The binder covers a patch of strands and adjoining loops on a copper-binding protein from Planctomycetota, where methionines and other nonpolar residues lie among charged side chains. All structures and effects described here are computed predictions, not measurements, and real binding may differ.

Target sequence: MQTSRRLLTLGIILGLGLAAGCQRGPSGKDAKGQSYELKGKVTAVDLKKPAVTLDHQDIPGLMKAMQMEFRVEDAKLLEGIKPGDEVKGELVKEDSGPVITRLQKTVREP

Starting nanobody: DVQLQESGGGLVQAGGSLRLSCAASGSINNFWLVGWWRQAPGKEREFVARIAFDGDTKLADSVKGRFTISIDSAENTLALQMNRLKPEDTAVYYCFARNASDYWGQGTQVTVSS

Here is the predicted structure of the unmutated complex.
Amino acid sequence: MQTSRRLLTLGIILGLGLAAGCQRGPSGKDAKGQSYELKGKVTAVDLKKPAVTLDHQDIPGLMKAMQMEFRVEDAKLLEGIKPGDEVKGELVKEDSGPVITRLQKTVREP
Amino acid sequence: DVQLQESGGGLVQAGGSLRLSCAASGSINNFWLVGWWRQAPGKEREFVARIAFDGDTKLADSVKGRFTISIDSAENTLALQMNRLKPEDTAVYYCFARNASDYWGQGTQVTVSS
Repeated sequence: MQTSRRLLTLGIILGLGLAAGCQRGPSGKDAKGQSYELKGKVTAVDLKKPAVTLDHQDIPGLMKAMQMEFRVEDAKLLEGIKPGDEVKGELVKEDSGPVITRLQKTVREP
Repeated sequence: DVQLQESGGGLVQAGGSLRLSCAASGSINNFWLVGWWRQAPGKEREFVARIAFDGDTKLADSVKGRFTISIDSAENTLALQMNRLKPEDTAVYYCFARNASDYWGQGTQVTVSS
């Protein structure tokens, strides 16, 4: 039965979604107000995933300051974003992990 | 690319304990999820336990109270402490990590004899 090695991967994705019952992940960005602000410095960009890696500041209620790769909701959010940029944005929790829904380069003016 | 390597599997009598470890080539704290799945002969791979990026933990009902999942940040490893093992816990145990991609270890055999 060669239905697939892909099935193992998909099953695992669905299996990780088993925890989703507790995280009734709010699609629709959880417009009920469960988005989190983030700020940080870009360390890498991957336009194909699409994803951005940030050295981010503490995100109260969610995670401490650290370097983490985040999936972005739309590849357009990565336009003009490069390693070294300071950025701010928003993210939401989804069953598959955190997803950035807004991302803007911050302009540093003295 | 992320590489995951399990260790600590083996043969143990029912009622015994084993501790599995998974070493990651990148920082274990930088994943959205890290965890353990298992596959017994003739069965589908099933969820055992995981830790999410926000620290939330989950265990399958079949192992609650017997297994404990943890991260050792100093060693950069994910661990599964398995106590009061039963023959039905016999399986290949796989380390799993997720960020924008999914990563699997090679698996380590756990065999629980009666």

Numbering runs sequentially along each chain, and every swap is in the binder. At the start, Trp32 in CDR1 lies against the target's Met68 to Arg71, Gly97 and Pro98, and hydrogen-bonds to the Glu69 backbone. In CDR2, Phe53 packs against the target's Leu62, Met63, Lys93, Gly97 and Pro98, while Asp54 forms a salt bridge with Lys93. In CDR3, Ala100 rests on the target's Lys49. This design is the first running best.

## Variant 1

With W32I and F53T in place, predicted binding falls sharply. Both aromatic rings give way to smaller, branched side chains that probably cannot cover the surface around the target's Pro98. The complex cannot be modelled reliably.

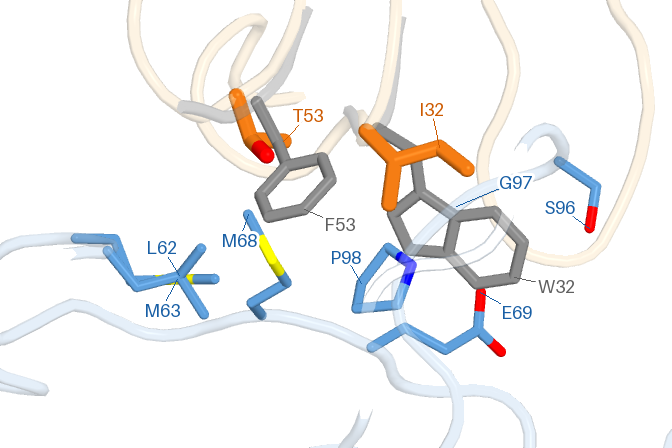
W32I and F53T, overlaid on the earlier pose near target Met63, Glu69 and Pro98, with old side chains gray, new ones orange and target residues blue. Throughout, dashed lines are the polar contacts of just the one model drawn; the description keeps to bonds found in a majority of the models.

## Variant 2

W32Y, D56N and F96Y together: probably a severe impairment, with no dependable pose. Of the three original residues, only Trp32 has steady target contacts, so I suspect tyrosine's smaller ring, though the swaps are not separated.

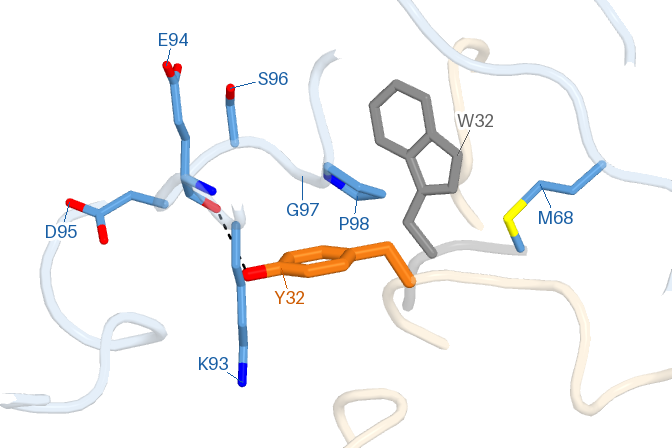
W32Y beside target Met68, Gly97 and Pro98.

## Variant 3

The F53Y and A100Q variant is predicted to bind far worse. Both swaps put polar groups where nonpolar side chains touch the target. That may be costly, but the placement is too uncertain to tell.

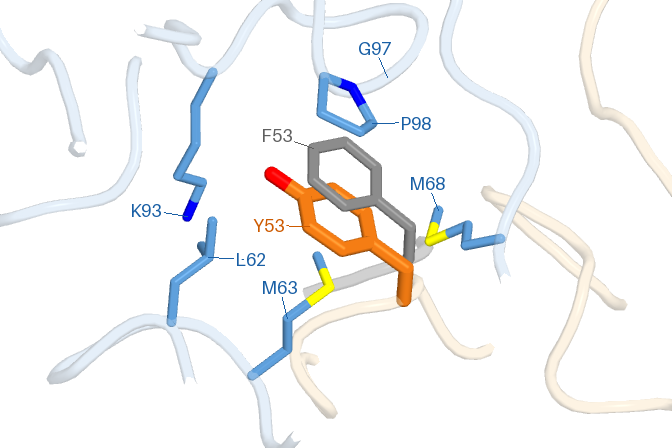
F53Y near target Leu62, Met63 and Pro98.

## Variant 4

R50D, F53K and D56H in CDR2 are predicted to reduce affinity, and the pose becomes uncertain. Binder positions 50 and 56 have no steady contacts to lose, whereas Lys53 would bring a positive charge toward the target's Leu62 and Lys93, plausibly a mismatch.

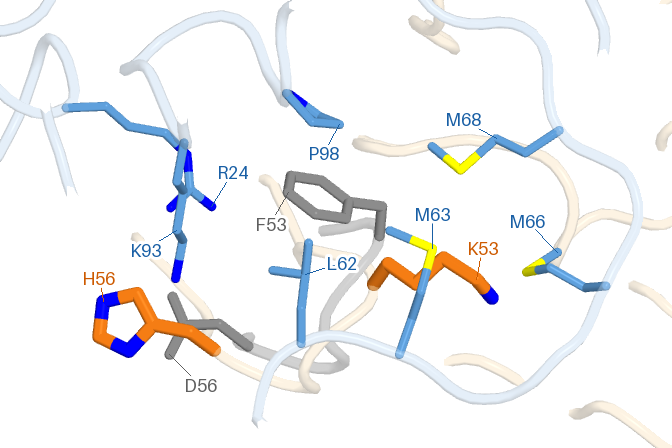
F53K and D56H near target Leu62, Met63 and Lys93.

## Variant 5

For F31K, K58P and F96V, the computed verdict is strongly detrimental, with no trustworthy pose. The binder's Phe31 only grazes target Met68, and its Lys58 target Cys22, so lost contacts explain little. Proline might strain the nanobody's backbone.

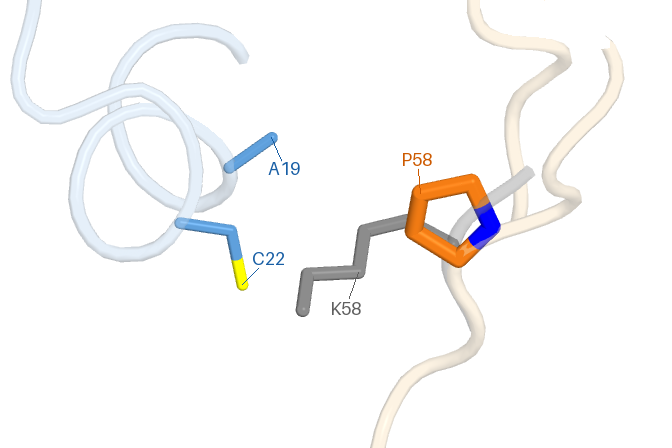
K58P, overlaid on the earlier pose near target Ala19 and Cys22.

## Variant 6

With N30S, A52R and D54Y in place, predicted binding stays about level. Ser30 lacks the asparagine's hydrogen bond to the target's Gln67 backbone, and Tyr54 trades the Lys93 salt bridge for packing. The pose shifts, Arg52 pairs with the target's Asp95, and Phe53 and Ala100 gain contacts. Gains and losses seem to cancel, and the starting design remains the running best.

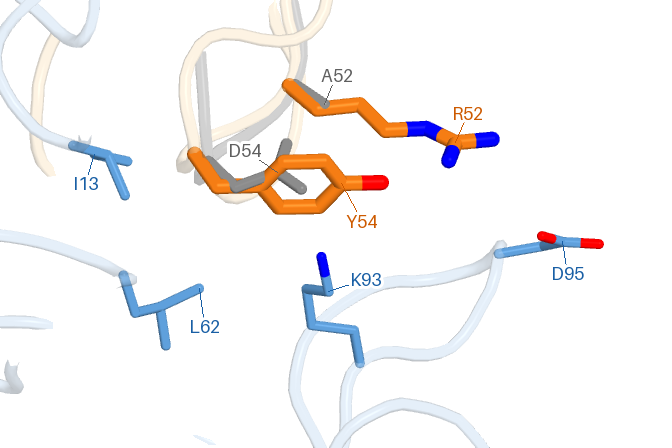
D54Y and A52R near target Leu62, Lys93 and Asp95, with the old binder overlaid on the new pose.

## Variant 7

D56S with R98I: a probable impairment, leaving the pose unresolved. The binder's Asp56 has no steady partner and its Arg98 only brushes the target's Ser96, so the contacts do not explain this.

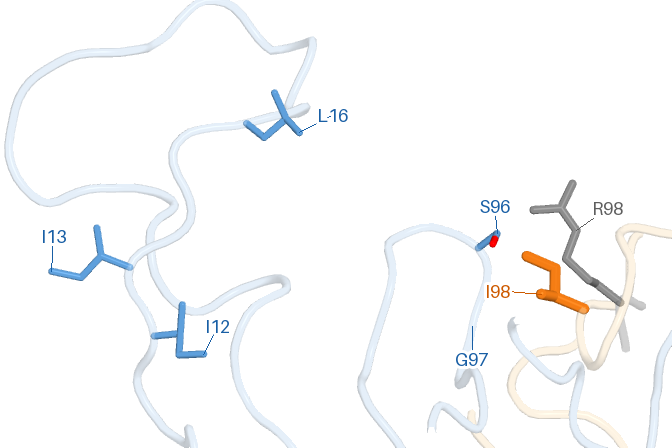
R98I near target Ser96 and Gly97.

## Variant 8

The N30V, F53Y and D54E variant is expected to bind worse. Valine cannot make Asn30's side-chain hydrogen bond to target Gln67, tyrosine adds a hydroxyl, and glutamate lengthens the acid facing target Lys93. Without a reliable pose, any could be responsible.

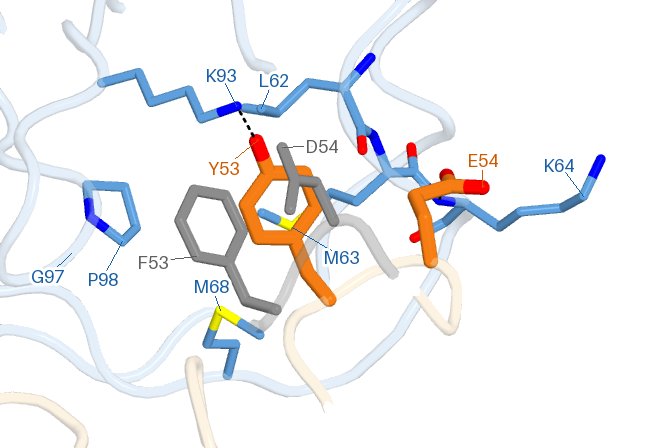
F53Y and D54E near target Leu62, Met63 and Lys93.

## Variant 9

F31L, A52D and A100V are predicted to enhance affinity. Leu31, like the phenylalanine, just grazes the target's Met68. Asp52 forms a salt bridge with target Lys93, which alanine could not. Val100 keeps the target's Lys49, adds packing on Glu69, and makes a backbone hydrogen bond to Arg71.

As the pose shifts, binder Arg50 pairs with target Asp95, and binder Asp56 with Lys93. Charge matching and fuller packing may both contribute. All three swaps enter the running best.

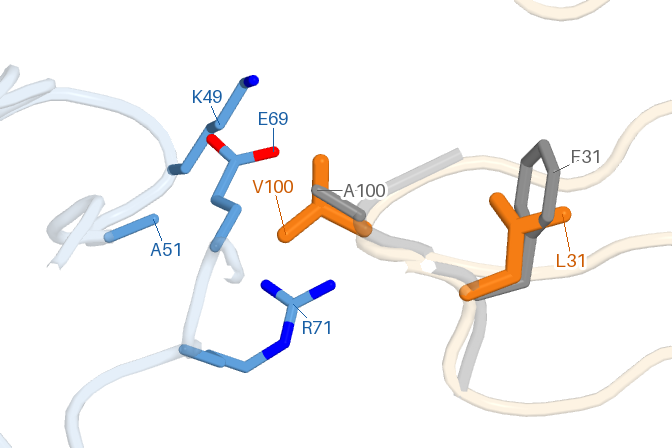
A100V and F31L with target Lys49, Glu69 and Arg71, the old binder overlaid on the new pose.

## Variant 10

For N29S and V100G, the predicted verdict is heavily detrimental, and no convincing pose emerges. Asn29 in CDR1 only skims the target's Met66 and Met68. Glycine seems the likelier cause, since it removes the packing on target Lys49 and Glu69 and may loosen CDR3.

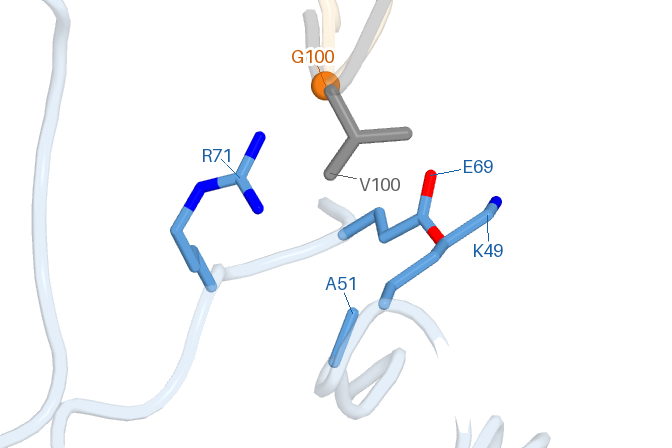
V100G, overlaid on the earlier pose near target Lys49 and Glu69.

## Variant 11

With L33I in place, predicted binding rises. Leucine at this CDR1 position has no steady contact, whereas isoleucine packs against the target's Ser96. The pose adjusts, and binder Arg50 adds a hydrogen bond to the target's Asp95 backbone. Branching nearer the backbone apparently suits this loop, and Ile33 joins the running best.

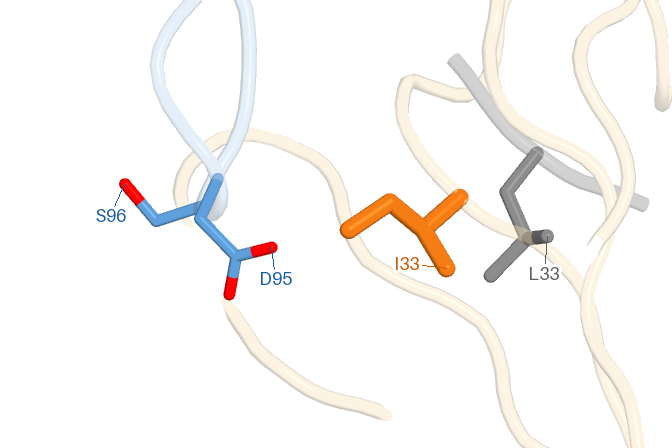
L33I beside target Asp95 and Ser96.

## Variant 12

N29D, F53Y and D54N together: probably a large impairment. In a shifted pose, Asp29 has no steady contact, Tyr53 keeps only the target's Leu62 and Met63, and neutral Asn54 loses the Lys93 salt bridge. Binder Asp52 also leaves Lys93, and Ile33 leaves Ser96, so the damage spreads beyond the swaps.

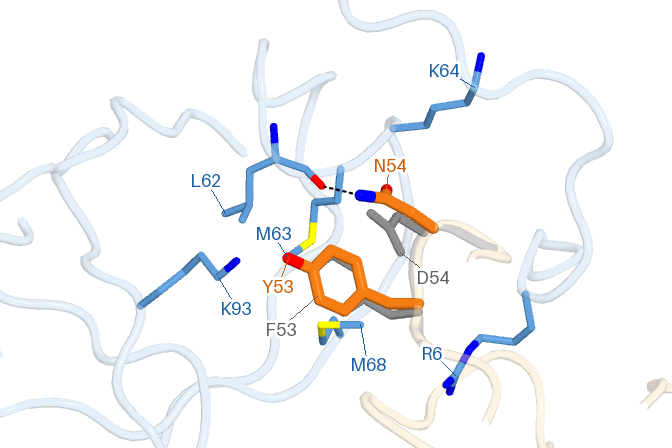
F53Y and D54N near target Leu62, Met63 and Lys93, with the old binder overlaid on the new pose.

## Variant 13

The N29L and D52A variant is modelled as binding worse. Leu29 stays as peripheral as the asparagine, but Ala52 gives up both packing and charge pairing with the target's Lys93. The pose moves, and binder Arg50 loses target Asp95, suggesting that Asp52 also supports its neighbours.

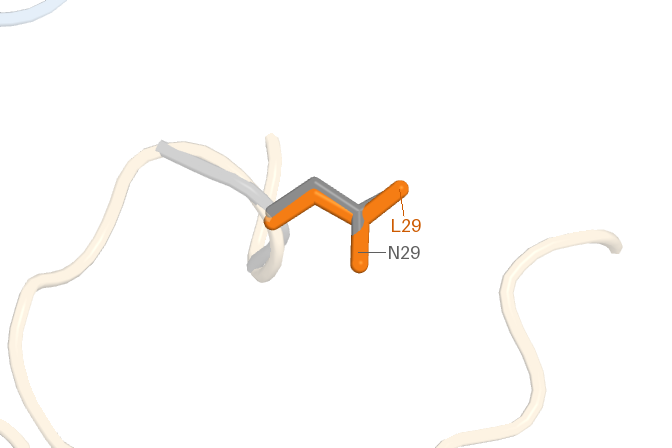
N29L, with the old binder overlaid on the new pose and no target residue close enough to draw.

## Variant 14

N30F and F53Y are expected to reduce affinity greatly. Binder position 30 makes only glancing contacts before and after. Tyr53 retains the nonpolar patch but loses the target's Lys93. In the shifted pose Asp52 also parts from that lysine, and Asp54 stops packing on it. New packing of binder Arg98 on target Ser96 apparently cannot compensate.

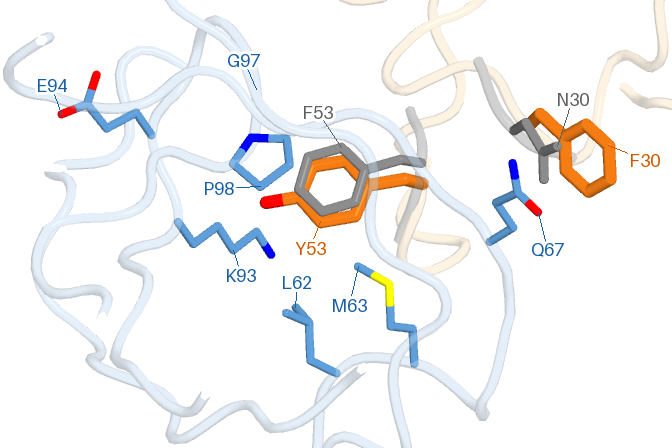
F53Y and N30F near target Leu62, Gln67 and Lys93.

## Variant 15

For F53Y alone, the computed verdict is detrimental. The ring still meets the target's Leu62, Met63, Gly97 and Pro98, but no longer Lys93. Again Asp52 loses its salt bridge and Asp54 its packing on that lysine. One added hydroxyl seems enough to displace CDR2, which fits the predicted losses in the earlier tyrosine-53 combinations.

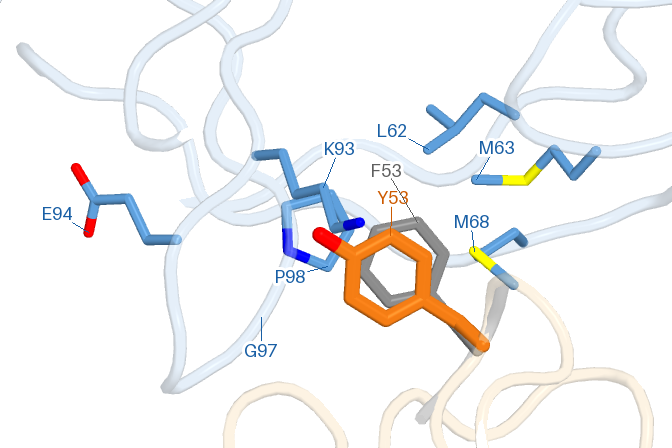
F53Y among target Leu62, Met63, Lys93 and Pro98.

## Variant 16

With N29K and F53K in place, predicted binding drops steeply and the pose is undetermined. Asn29 has little contact to lose. As in variant 4, lysine at 53 probably suits neither the target's nonpolar patch nor its like-charged Lys93.

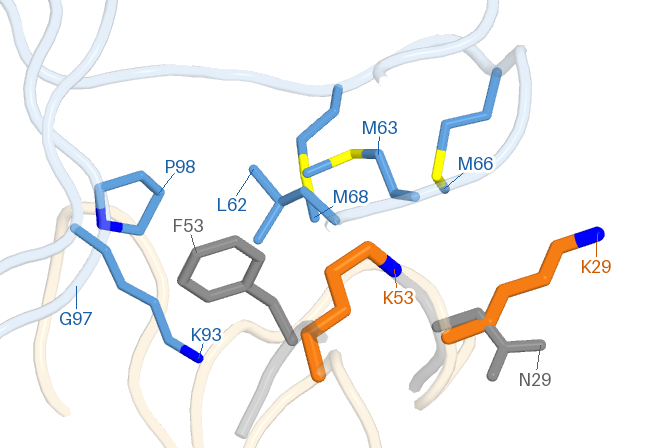
F53K and N29K near target Met63, Met66 and Lys93.

## Variant 17

D52L on its own: probably a severe impairment. Leucine is close to aspartate in shape but uncharged, and only brushes the target's Lys93 and Asp95. The Lys93 salt bridge goes, as does binder Arg50's hydrogen bond to Asp95. This is the clearest sign that the carboxylate matters in this pose.

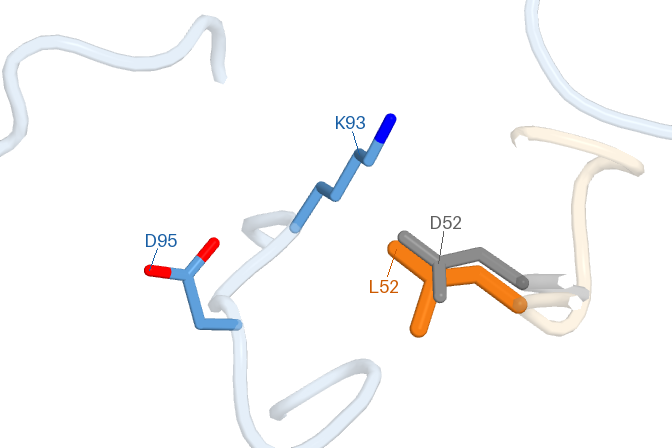
D52L beside target Lys93 and Asp95.

## Variant 18

The D56Y and V100M variant is predicted to bind better. Tyr56 surrenders the aspartate's salt bridges to the target's Lys32 and Lys93, keeping only a light touch on the latter. With a shift in pose, Met100 extends valine's packing on target Lys49 and Glu69 to Ala51 and Arg71. Its long, flexible chain plausibly lies well along the nonpolar stems of the charged residues, though neither swap is tested alone. Both enter the running best.

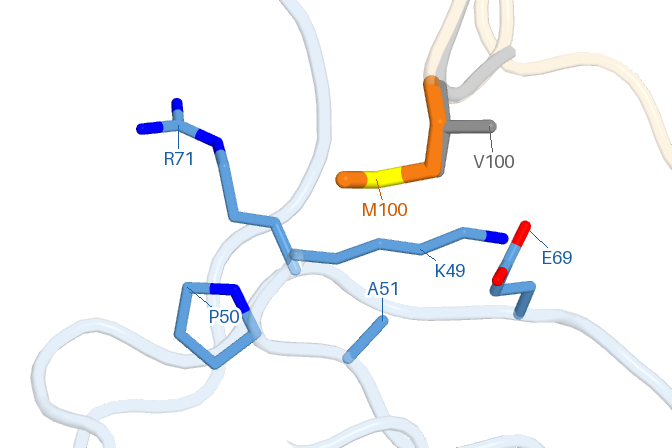
V100M among target Lys49, Ala51, Glu69 and Arg71, with the old binder overlaid on the new pose.

## Variant 19

L31F, I33V and D54L are predicted to reduce affinity markedly, leaving no credible pose. Phe31 restores a peripheral ring, Val33 shortens the side chain resting on target Ser96, and Leu54 removes a charge partner of target Lys93. The last two are reasonable suspects.

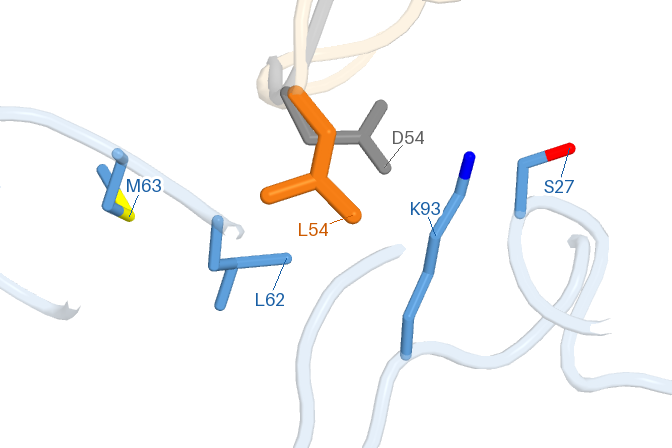
D54L, overlaid on the earlier pose near target Leu62 and Lys93.

## What the target wants

The best design overall is variant 18, carrying F31L, L33I, A52D, D56Y and A100M relative to the start. It is predicted to bind far better than the starting design, with a confidently modelled interface.

Final sequence: DVQLQESGGGLVQAGGSLRLSCAASGSINNLWIVGWWRQAPGKEREFVARIDFDGYTKLADSVKGRFTISIDSAENTLALQMNRLKPEDTAVYYCFARNMSDYWGQGTQVTVSS

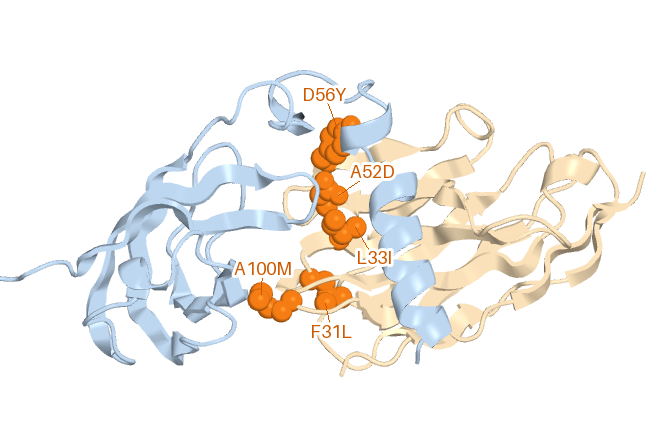
The final complex, with target pale blue, binder pale orange and side chains that differ from the start as orange spheres.

The predictions favor an aromatic core on the binder: Trp32 against the target's Phe70, Gly97 and Pro98, hydrogen-bonded to the Glu69 backbone, and Phe53 between Leu62, Met63, Lys93 and Pro98. Around it they favor matched charges, with binder Asp52 and Asp54 on target Lys93, and binder Arg50 on target Asp95. Nonpolar packing completes the interface, with Ile33 on the target's Ser96 and a long side chain such as Met100 across Lys49, Ala51, Glu69 and Arg71.

They argue most directly against a hydroxyl on the ring at binder position 53 and against leucine in place of Asp52. On the weaker evidence of combined swaps, they also disfavor a smaller side chain at 32, lysine at 53 and glycine at 100.